Changing side chains in a minibinder against a putative flavin reductase

The target is a putative flavin reductase from Chloroflexota.

Target sequence: MVDPQNMRDTLRFWASGVSVVTTMNNDKPAGMTASAFNSLSLDPPQIVVCLHKSAYTAQMIQQSGTFAISLLSDDQRRVSELFAGRIAVEDISSRFNGLDTITAITGSPILSEAIAWLDCEVAKLHDGDTHWIIVGKVMAAGNSDARDPLIYFNRGYHQLGNSIEPGR

Starting binder sequence: MTKKEVHDELIEEIEDTYDKVENGIGSKDHEEKKEELIKRYLKLGKENPELESVYSWAFDAANFLIGN

Predicted starting complex, target first:
């Protein structure tokens, strides 16, 4: 099998958006920055997110059966760092202090300044060894066409560059 | 120590580990060090319920910064 360092050094070249996964469990919000997010199908409306089994937010999602995905805007780098654990906080729910949030169907907090969001029920949890592979049934979704996405590439945050014209 | 002070110390430890990975110092040692940090933070969170949130955030930081 591939050397883990070589796999890590290769995957840093996979450019992606940045997502924050959130939940509300027993009136306590939790959330974490997640890189392993993707669409799964439109009919039924499903997504996949992979979270480390030992992450607090993953355990709270398992208990609540619900979560939301907020796709971050390019001015939300600090939000990504906050939910990635890089910024000191006083308690778990303090990450949400000063953030503008909404709810849709599940009660999971949605970051209202995100470029897009998905509000989900847990449909399936698959054993991915160190991670849960979480299939979410999308109950509601929203977006903002006035925003640009936050990009993660090569262990750094980026904004979109100029569009490439389709005439090639 | 306050929760913030504990968290800040844990972030320094994680960032030191991250810097060693970036400098190519012993790739197997970095993976073992990451696993040591993660196991220790999980254990300390269980043993110190009043600090569980702090060790959960440190876990997230170690997993994100060293794993990406």
């Amino acid at each position: 099998m591939v050397d883990p360092q070589n796999m890590r050094d290769t995957l840093r070249f996979w450019a992606s958006g940045v997502s924050v996964v959130t939940t509300m469990n027993n009136d306590k919000p939790a959330g974490m920055t997640a890189s392993a997010f993707n669409s799964l199908s439109l009919d039924p409306p499903q997504i996949v997110v992979c979270l480390h089994k030992s992450a607090y937010t993953a355990q709270m999602i398992q208990q609540s059966g619900t979560f939301a995905i907020s796709l971050l805007s390019d001015d939300q780098r600090r939000v990504s760092e906050l939910f990635a654990g890089r910024i000191a906080v006083e308690d778990i729910s303090s990450r949400f202090n000063g953030l503008d949030t909404i709810t849709a169907i599940t009660g999971s907090p949605i970051l209202s300044e995100a470029i897009a969001w998905l509000d989900c029920e847990v449909a399936k949890l698959h054993d991915g060894d160190t991670h849960w592979i979480i299939v979410g049934k999308v109950m509601a979704a929203g977006n903002s066409d006035a925003r640009d996405p936050l990009i993660y590439f090569n262990r750094g945050y980026h904004q979109l560059g100029n569009s490439i014209e389709p005439g090639r | 120590m306050t929760k913030k002070e504990v968290h800040d110390e844990l972030i320094e430890e994680i960032e030191d580990t991250y810097d060693k990975v970036e400098n190519g110092i012993g790739s197997k040692d970095h993976e073992e060090k990451k696993e040591e940090l993660i196991k220790r933070y999980l254990k300390l969170g269980k043993e110190n319920p009043e600090l569980e949130s702090v060790y959960s955030w440190a876990f997230d930081a170690a997993n994100f910064l060293i794993g990406n």

All the structures and binding effects described here are computed, and none is measured.

1. With the starting binder as the template, what does Asp60Met + Ala61Gln do? In helix 3, Asp60 forms a salt bridge with target Arg95, while Ala61 shares a backbone hydrogen bond with target Ala84 and rests on Gly85. The predicted effect is strongly negative, and the template stays. No reliable binding arrangement emerges. Losing the charge pair may matter, but the two changes cannot be separated.

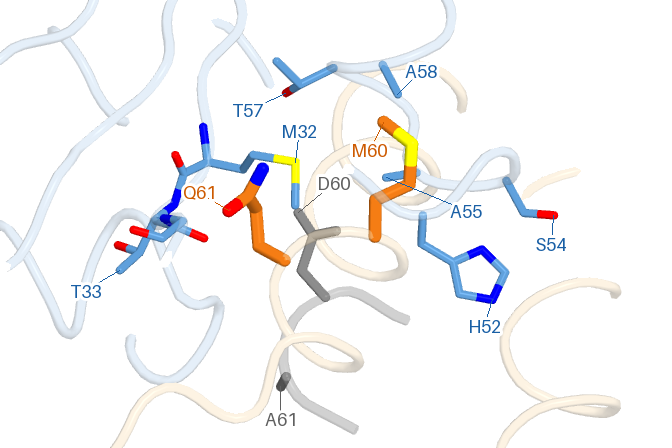
Asp60Met + Ala61Gln is overlaid on the earlier pose, with old side chains gray, new ones orange and target residues, including Met32, Thr33 and His52, blue. Only one of the repeated predictions is pictured each time, with dashes for its possible hydrogen bonds; the text goes by what most predictions agree on, which may be fewer bonds.

2. What about Gly67Ser + Asn68Asp at the binder's tail? Gly67 grazes target Arg8, and the Asn68 backbone hydrogen-bonds to target Arg155. The pair is computed to be unfavorable and is dropped. Its placement is uncertain, so the contacts offer no explanation.

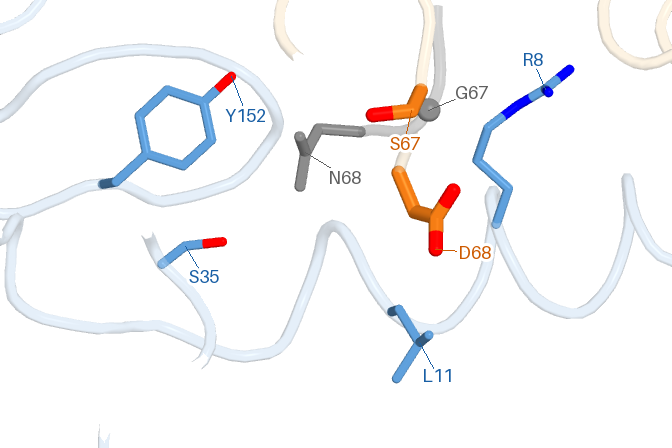
Gly67Ser + Asn68Asp is shown with target Arg8, Leu11, Ser35 and Tyr152.

3. How does Ser56Tyr fare, where a serine in helix 3 lies against the target's own Tyr56? This variant is predicted to bind better and becomes the template. The new ring touches both target Tyr56 and Ile92, probably covering nonpolar surface beyond serine's reach. Binder Trp57 leaves target Ile92, and binder Ile38 meets target His52.

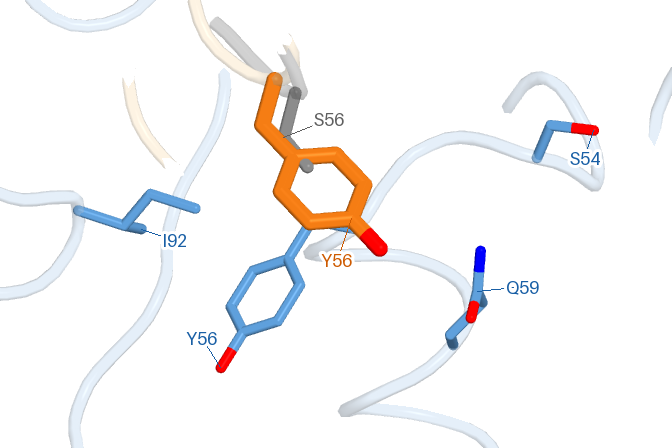
Ser56Tyr is shown with target Ser54, Tyr56, Gln59 and Ile92.

4. What happens with Gly67Tyr, where the glycine only brushes target Arg8? Computed binding goes down, so glycine stays. The tyrosine reaches target His131, but binder Ile38 and Ala61 lose their packing against target His52 and Gly85, and the binder's Asn68 backbone switches from target Arg155 to Tyr152. Making room for the ring may disturb the fit elsewhere.

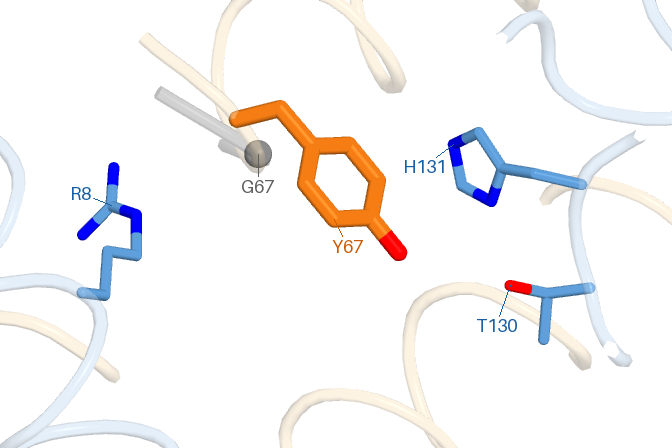
Gly67Tyr is shown with target Arg8, Thr130 and His131.

5. Leu42 in binder helix 2 sits against target Ser54, so what follows from Leu42Glu? The predicted effect is negative, and leucine is kept. Glutamate does hydrogen-bond to Ser54, but that probably fails to repay the lost packing and the cost of drawing a charge out of water.

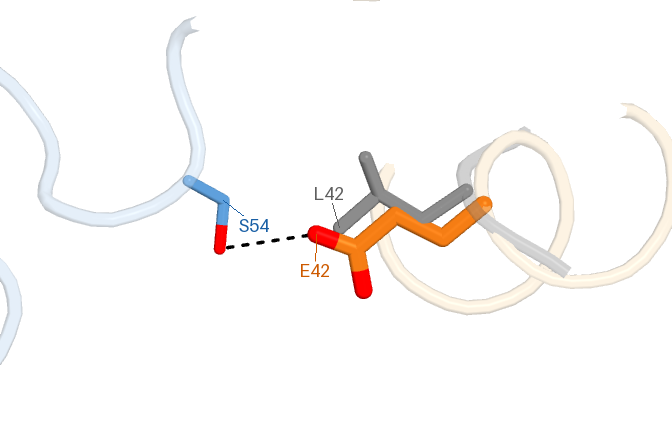
Leu42Glu is shown with target Ser54.

6. What should we expect of Ile38Trp + Ser53Thr, given that Ile38 leans on target His52 and Ser53 on target Asp91? The step is predicted to be very damaging and is set aside. The binder cannot be placed with confidence. Crowding by tryptophan is plausible, though threonine could also contribute.

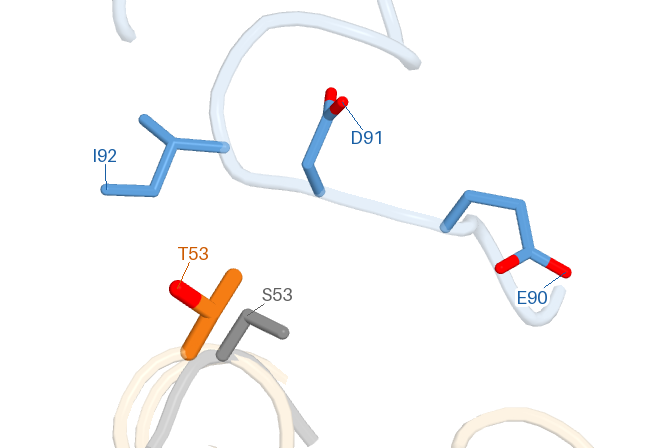
Ser53Thr is shown with target Glu90, Asp91 and Ile92.

7. How does the interface respond to Ala61Tyr + Leu65Tyr? Ala61 contacts target Ala84 and Gly85, and Leu65 lies against target Arg86. Computed binding goes up sharply, and both changes enter the template. Tyr61 keeps the backbone bond to Ala84 and spreads across target Ala84, Gly85 and Arg86, while the Tyr65 backbone takes over from binder Asn68 in bonding to target Arg155. In binder helix 1, Ile11 now meets target Arg86 and Tyr18 hydrogen-bonds to target Arg155. The pair seems to seat both helices more snugly, though neither change can be credited alone.

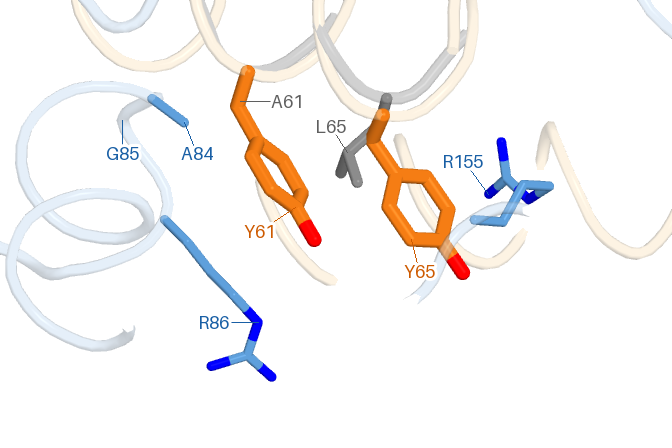
Ala61Tyr + Leu65Tyr is shown with target Ala84, Gly85, Arg86 and Arg155.

8. Does Asp29Thr matter, in a binder loop that skims target Gln5? It is predicted to be tolerated, with no clear gain, and is not adopted. Threonine touches Gln5 just as lightly, which suggests a peripheral position. New links from binder Glu22 to target Arg12 and from binder Tyr61 to target Arg86 bring no evident benefit.

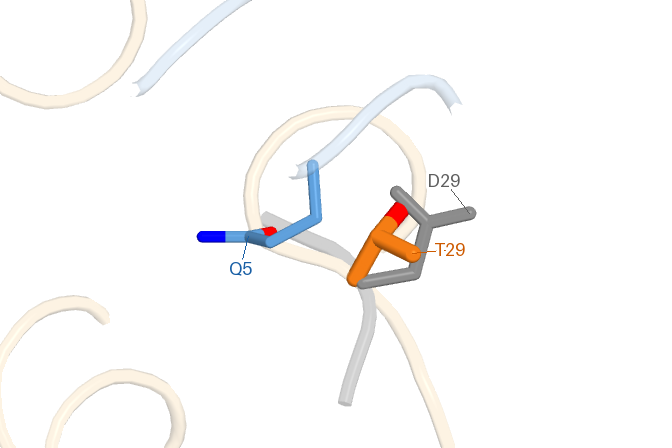
Asp29Thr is shown with target Gln5.

9. What comes of Asn63Ile, where an asparagine in helix 3 just reaches target His52? Computed binding holds about level, and the template stays. Isoleucine packs against His52, but binder Ile11 loses target Arg86, so gain and loss may cancel.

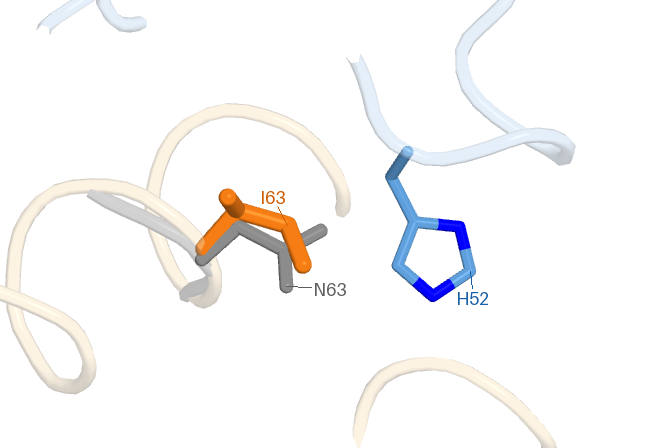
Asn63Ile is shown with target His52.

10. What is the effect of Glu15Ala, where a glutamate in helix 1 forms a salt bridge with target Arg86? The variant is predicted to bind far worse, so Glu15 stays. Alanine makes no lasting contact, binder Ile11 slips off Arg86, and binder Trp57 leaves target Ile92 and Arg95. The bridge probably both offsets the arginine's charge and holds it where other side chains can pack against it.

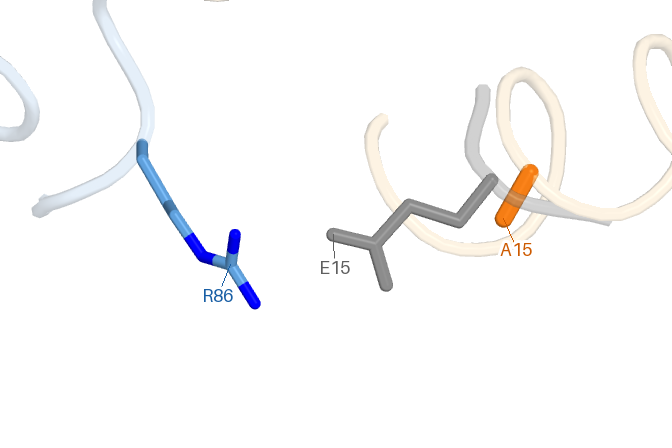
Glu15Ala is shown with target Arg86.

11. What about both ends of the binder at once, with Lys3Asn + Asn68Ser? Lys3 hydrogen-bonds to the backbone of target Glu90, while Asn68 bonds to target Ser35 and rests on Tyr152. The predicted effect is roughly neutral, and neither change is kept. Asn3 hardly reaches Glu90, while Ser68 stays against Tyr152 and bonds through its backbone to target Arg155. These terminal contacts appear exchangeable.

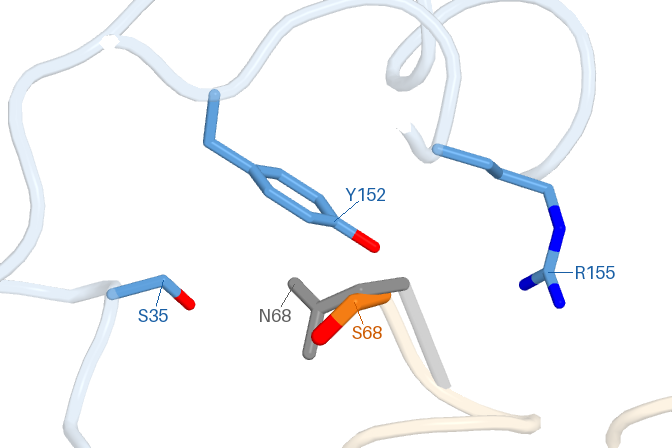
Asn68Ser is shown with target Ser35, Tyr152 and Arg155.

12. How does the charge reversal Glu22Lys play out, where the glutamate lightly touches target Arg12? It is predicted to be tolerated without advantage, leaving the template as it is. Lysine finds no steady partner, so this part of helix 1 probably contributes little.

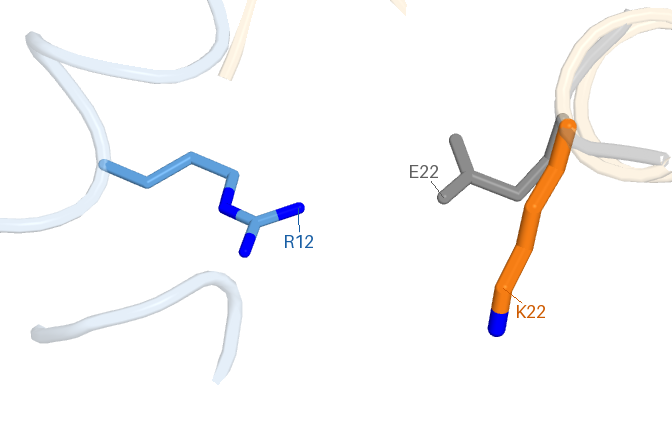
Glu22Lys is shown with target Arg12.

13. And Tyr18Gln, a turn away, where the tyrosine both hydrogen-bonds to and lies against target Arg155? This is computed to be highly unfavorable, and tyrosine stays. Glutamine scarcely touches Arg155, which loses its bond to the binder's Tyr65 backbone and pairs with binder Glu22. The ring likely gives the arginine a supporting surface that a flexible amide cannot.

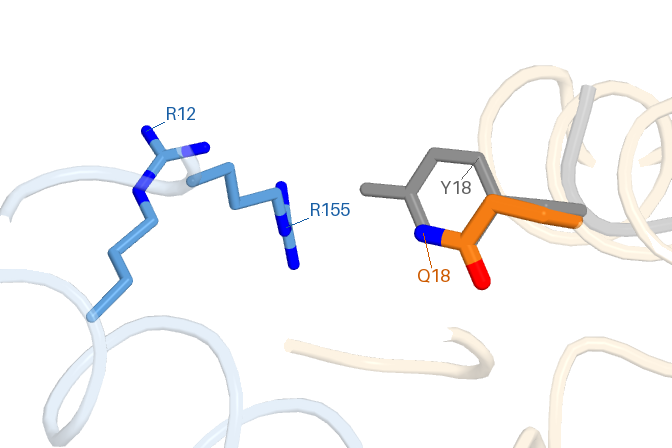
Tyr18Gln is shown with target Arg12 and Arg155.

14. What happens when rings are exchanged in Phe59Tyr + Tyr61His? Phe59 nestles against target His52, Ser54 and Ala55, and Tyr61 covers target Ala84 through Arg86. Computed binding goes down steeply, and the pair is discarded. No dependable pose is found. The added hydroxyl may lack room, or histidine may cover too little, but this step cannot tell us which.

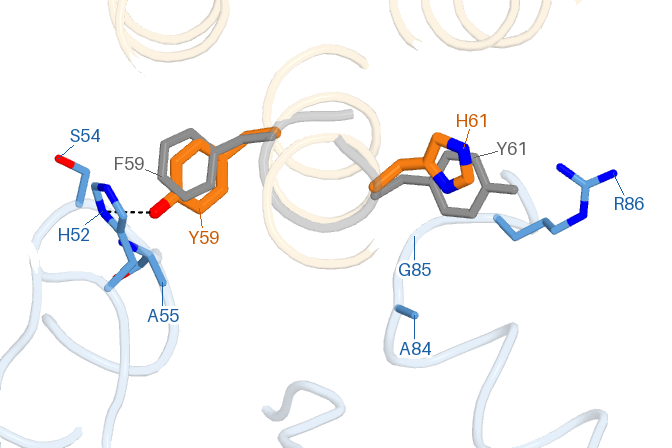
Phe59Tyr + Tyr61His is shown with target His52, Ser54, Ala55, Ala84, Gly85 and Arg86.

15. Where does His7Met + Ser53Tyr lead? His7 hydrogen-bonds to the backbone of target Gly85 and lies along Arg86, Ile87 and Ala88, while Ser53 touches target Asp91. The predicted effect is strongly negative, and the template stands. The binder shifts, with Met7 against target Glu90 and Tyr53 bonding to target Lys28 and touching target Tyr56 and Asp91. Binder Lys3 and Tyr18 lose their hydrogen bonds, and binder Ile11 its packing. Either the missing histidine or the bulkier tyrosine could be unseating helix 1.

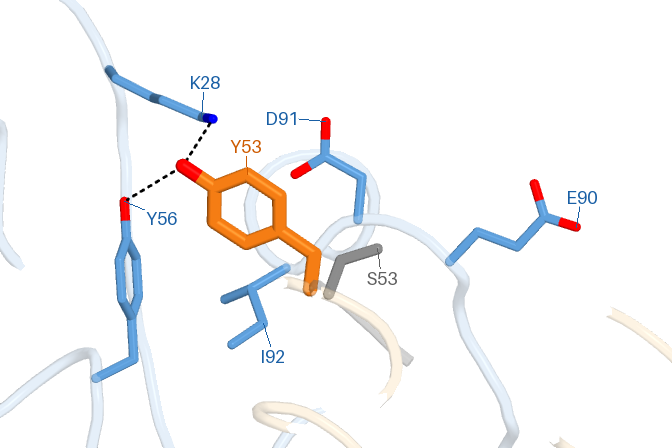
Ser53Tyr is shown with target Lys28, Tyr56, Glu90, Asp91 and Ile92.

16. What of Asp60Trp + Tyr65Gln, where Asp60 pairs with target Arg95 and the Tyr65 backbone bonds to target Arg155? The variant is predicted to bind much worse and is not carried forward. Its position on the target is unresolved. As in step 1, removing Asp60 is a likely cause, but again a second change clouds the inference.

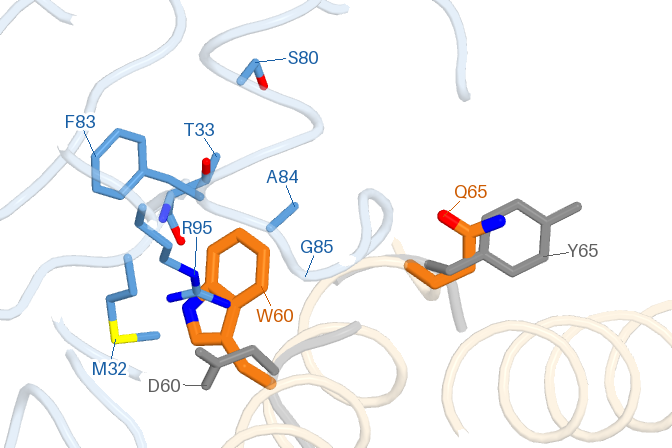
Asp60Trp + Tyr65Gln is overlaid on the earlier pose, with target residues including Phe83, Ala84, Gly85 and Arg95.

17. What does Trp57Gln do, where the tryptophan in helix 3 rests against target Val89, Asp91, Ile92 and Arg95? It is predicted to be highly advantageous and joins the template. Glutamine packs against Val89 and hydrogen-bonds to its backbone. Binder Ser53 gains a bond to the backbone of target Ile92, binder Tyr56 bonds to target Gln59, and binder Lys3 trades its bond to the backbone of target Glu90 for a salt bridge. A slimmer polar side chain probably suits this loop's exposed backbone and lets its neighbors settle.

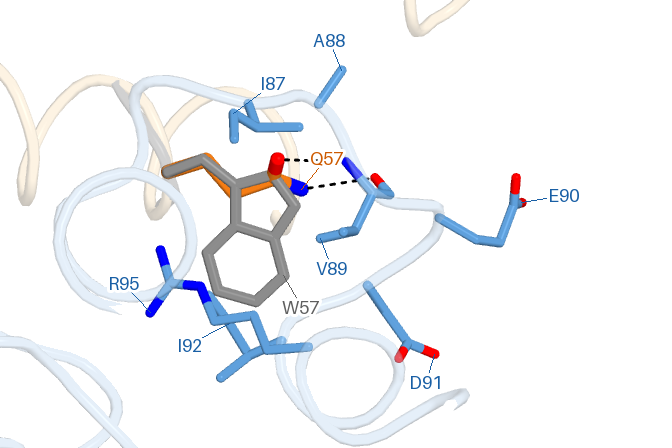
Trp57Gln is shown with target Ile87 through Ile92, and Arg95.

The best design overall carries Ser56Tyr + Trp57Gln + Ala61Tyr + Leu65Tyr and is predicted to bind far better than the start.

Final binder sequence: MTKKEVHDELIEEIEDTYDKVENGIGSKDHEEKKEELIKRYLKLGKENPELESVYYQAFDYANFYIGN

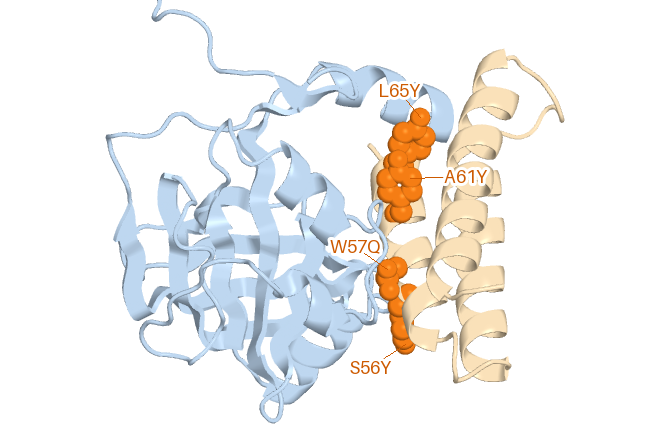
The whole final complex has the target in pale blue and the binder in pale orange, with side chains that differ from the start as orange spheres.

So what does this target want? The predictions favor a binder whose helices 1 and 3 together hold the target stretch from Ala84 to Arg95, along with target Arg155. Single changes give the clearest guidance on the binder: an acidic Glu15 for target Arg86, an aromatic Tyr18 for target Arg155, a nonpolar Leu42 against target Ser54, a tyrosine at 56 beside target Tyr56, and a polar Gln57 for the backbone of target Val89. Paired changes favor Tyr61 and Tyr65 together and, less certainly, keeping binder His7, Ile38, Phe59, Asp60 and a small Ser53.

Binder positions 3, 22, 29, 63 and 68 accept the changes in steps 8, 9, 11 and 12 with little computed effect. The predictions argue against stripping target Arg86 or Arg155 of their partners, putting an acid at binder position 42, or placing a large ring at 67 or tryptophan at 57. They also caution that an added contact need not help, especially when it displaces others.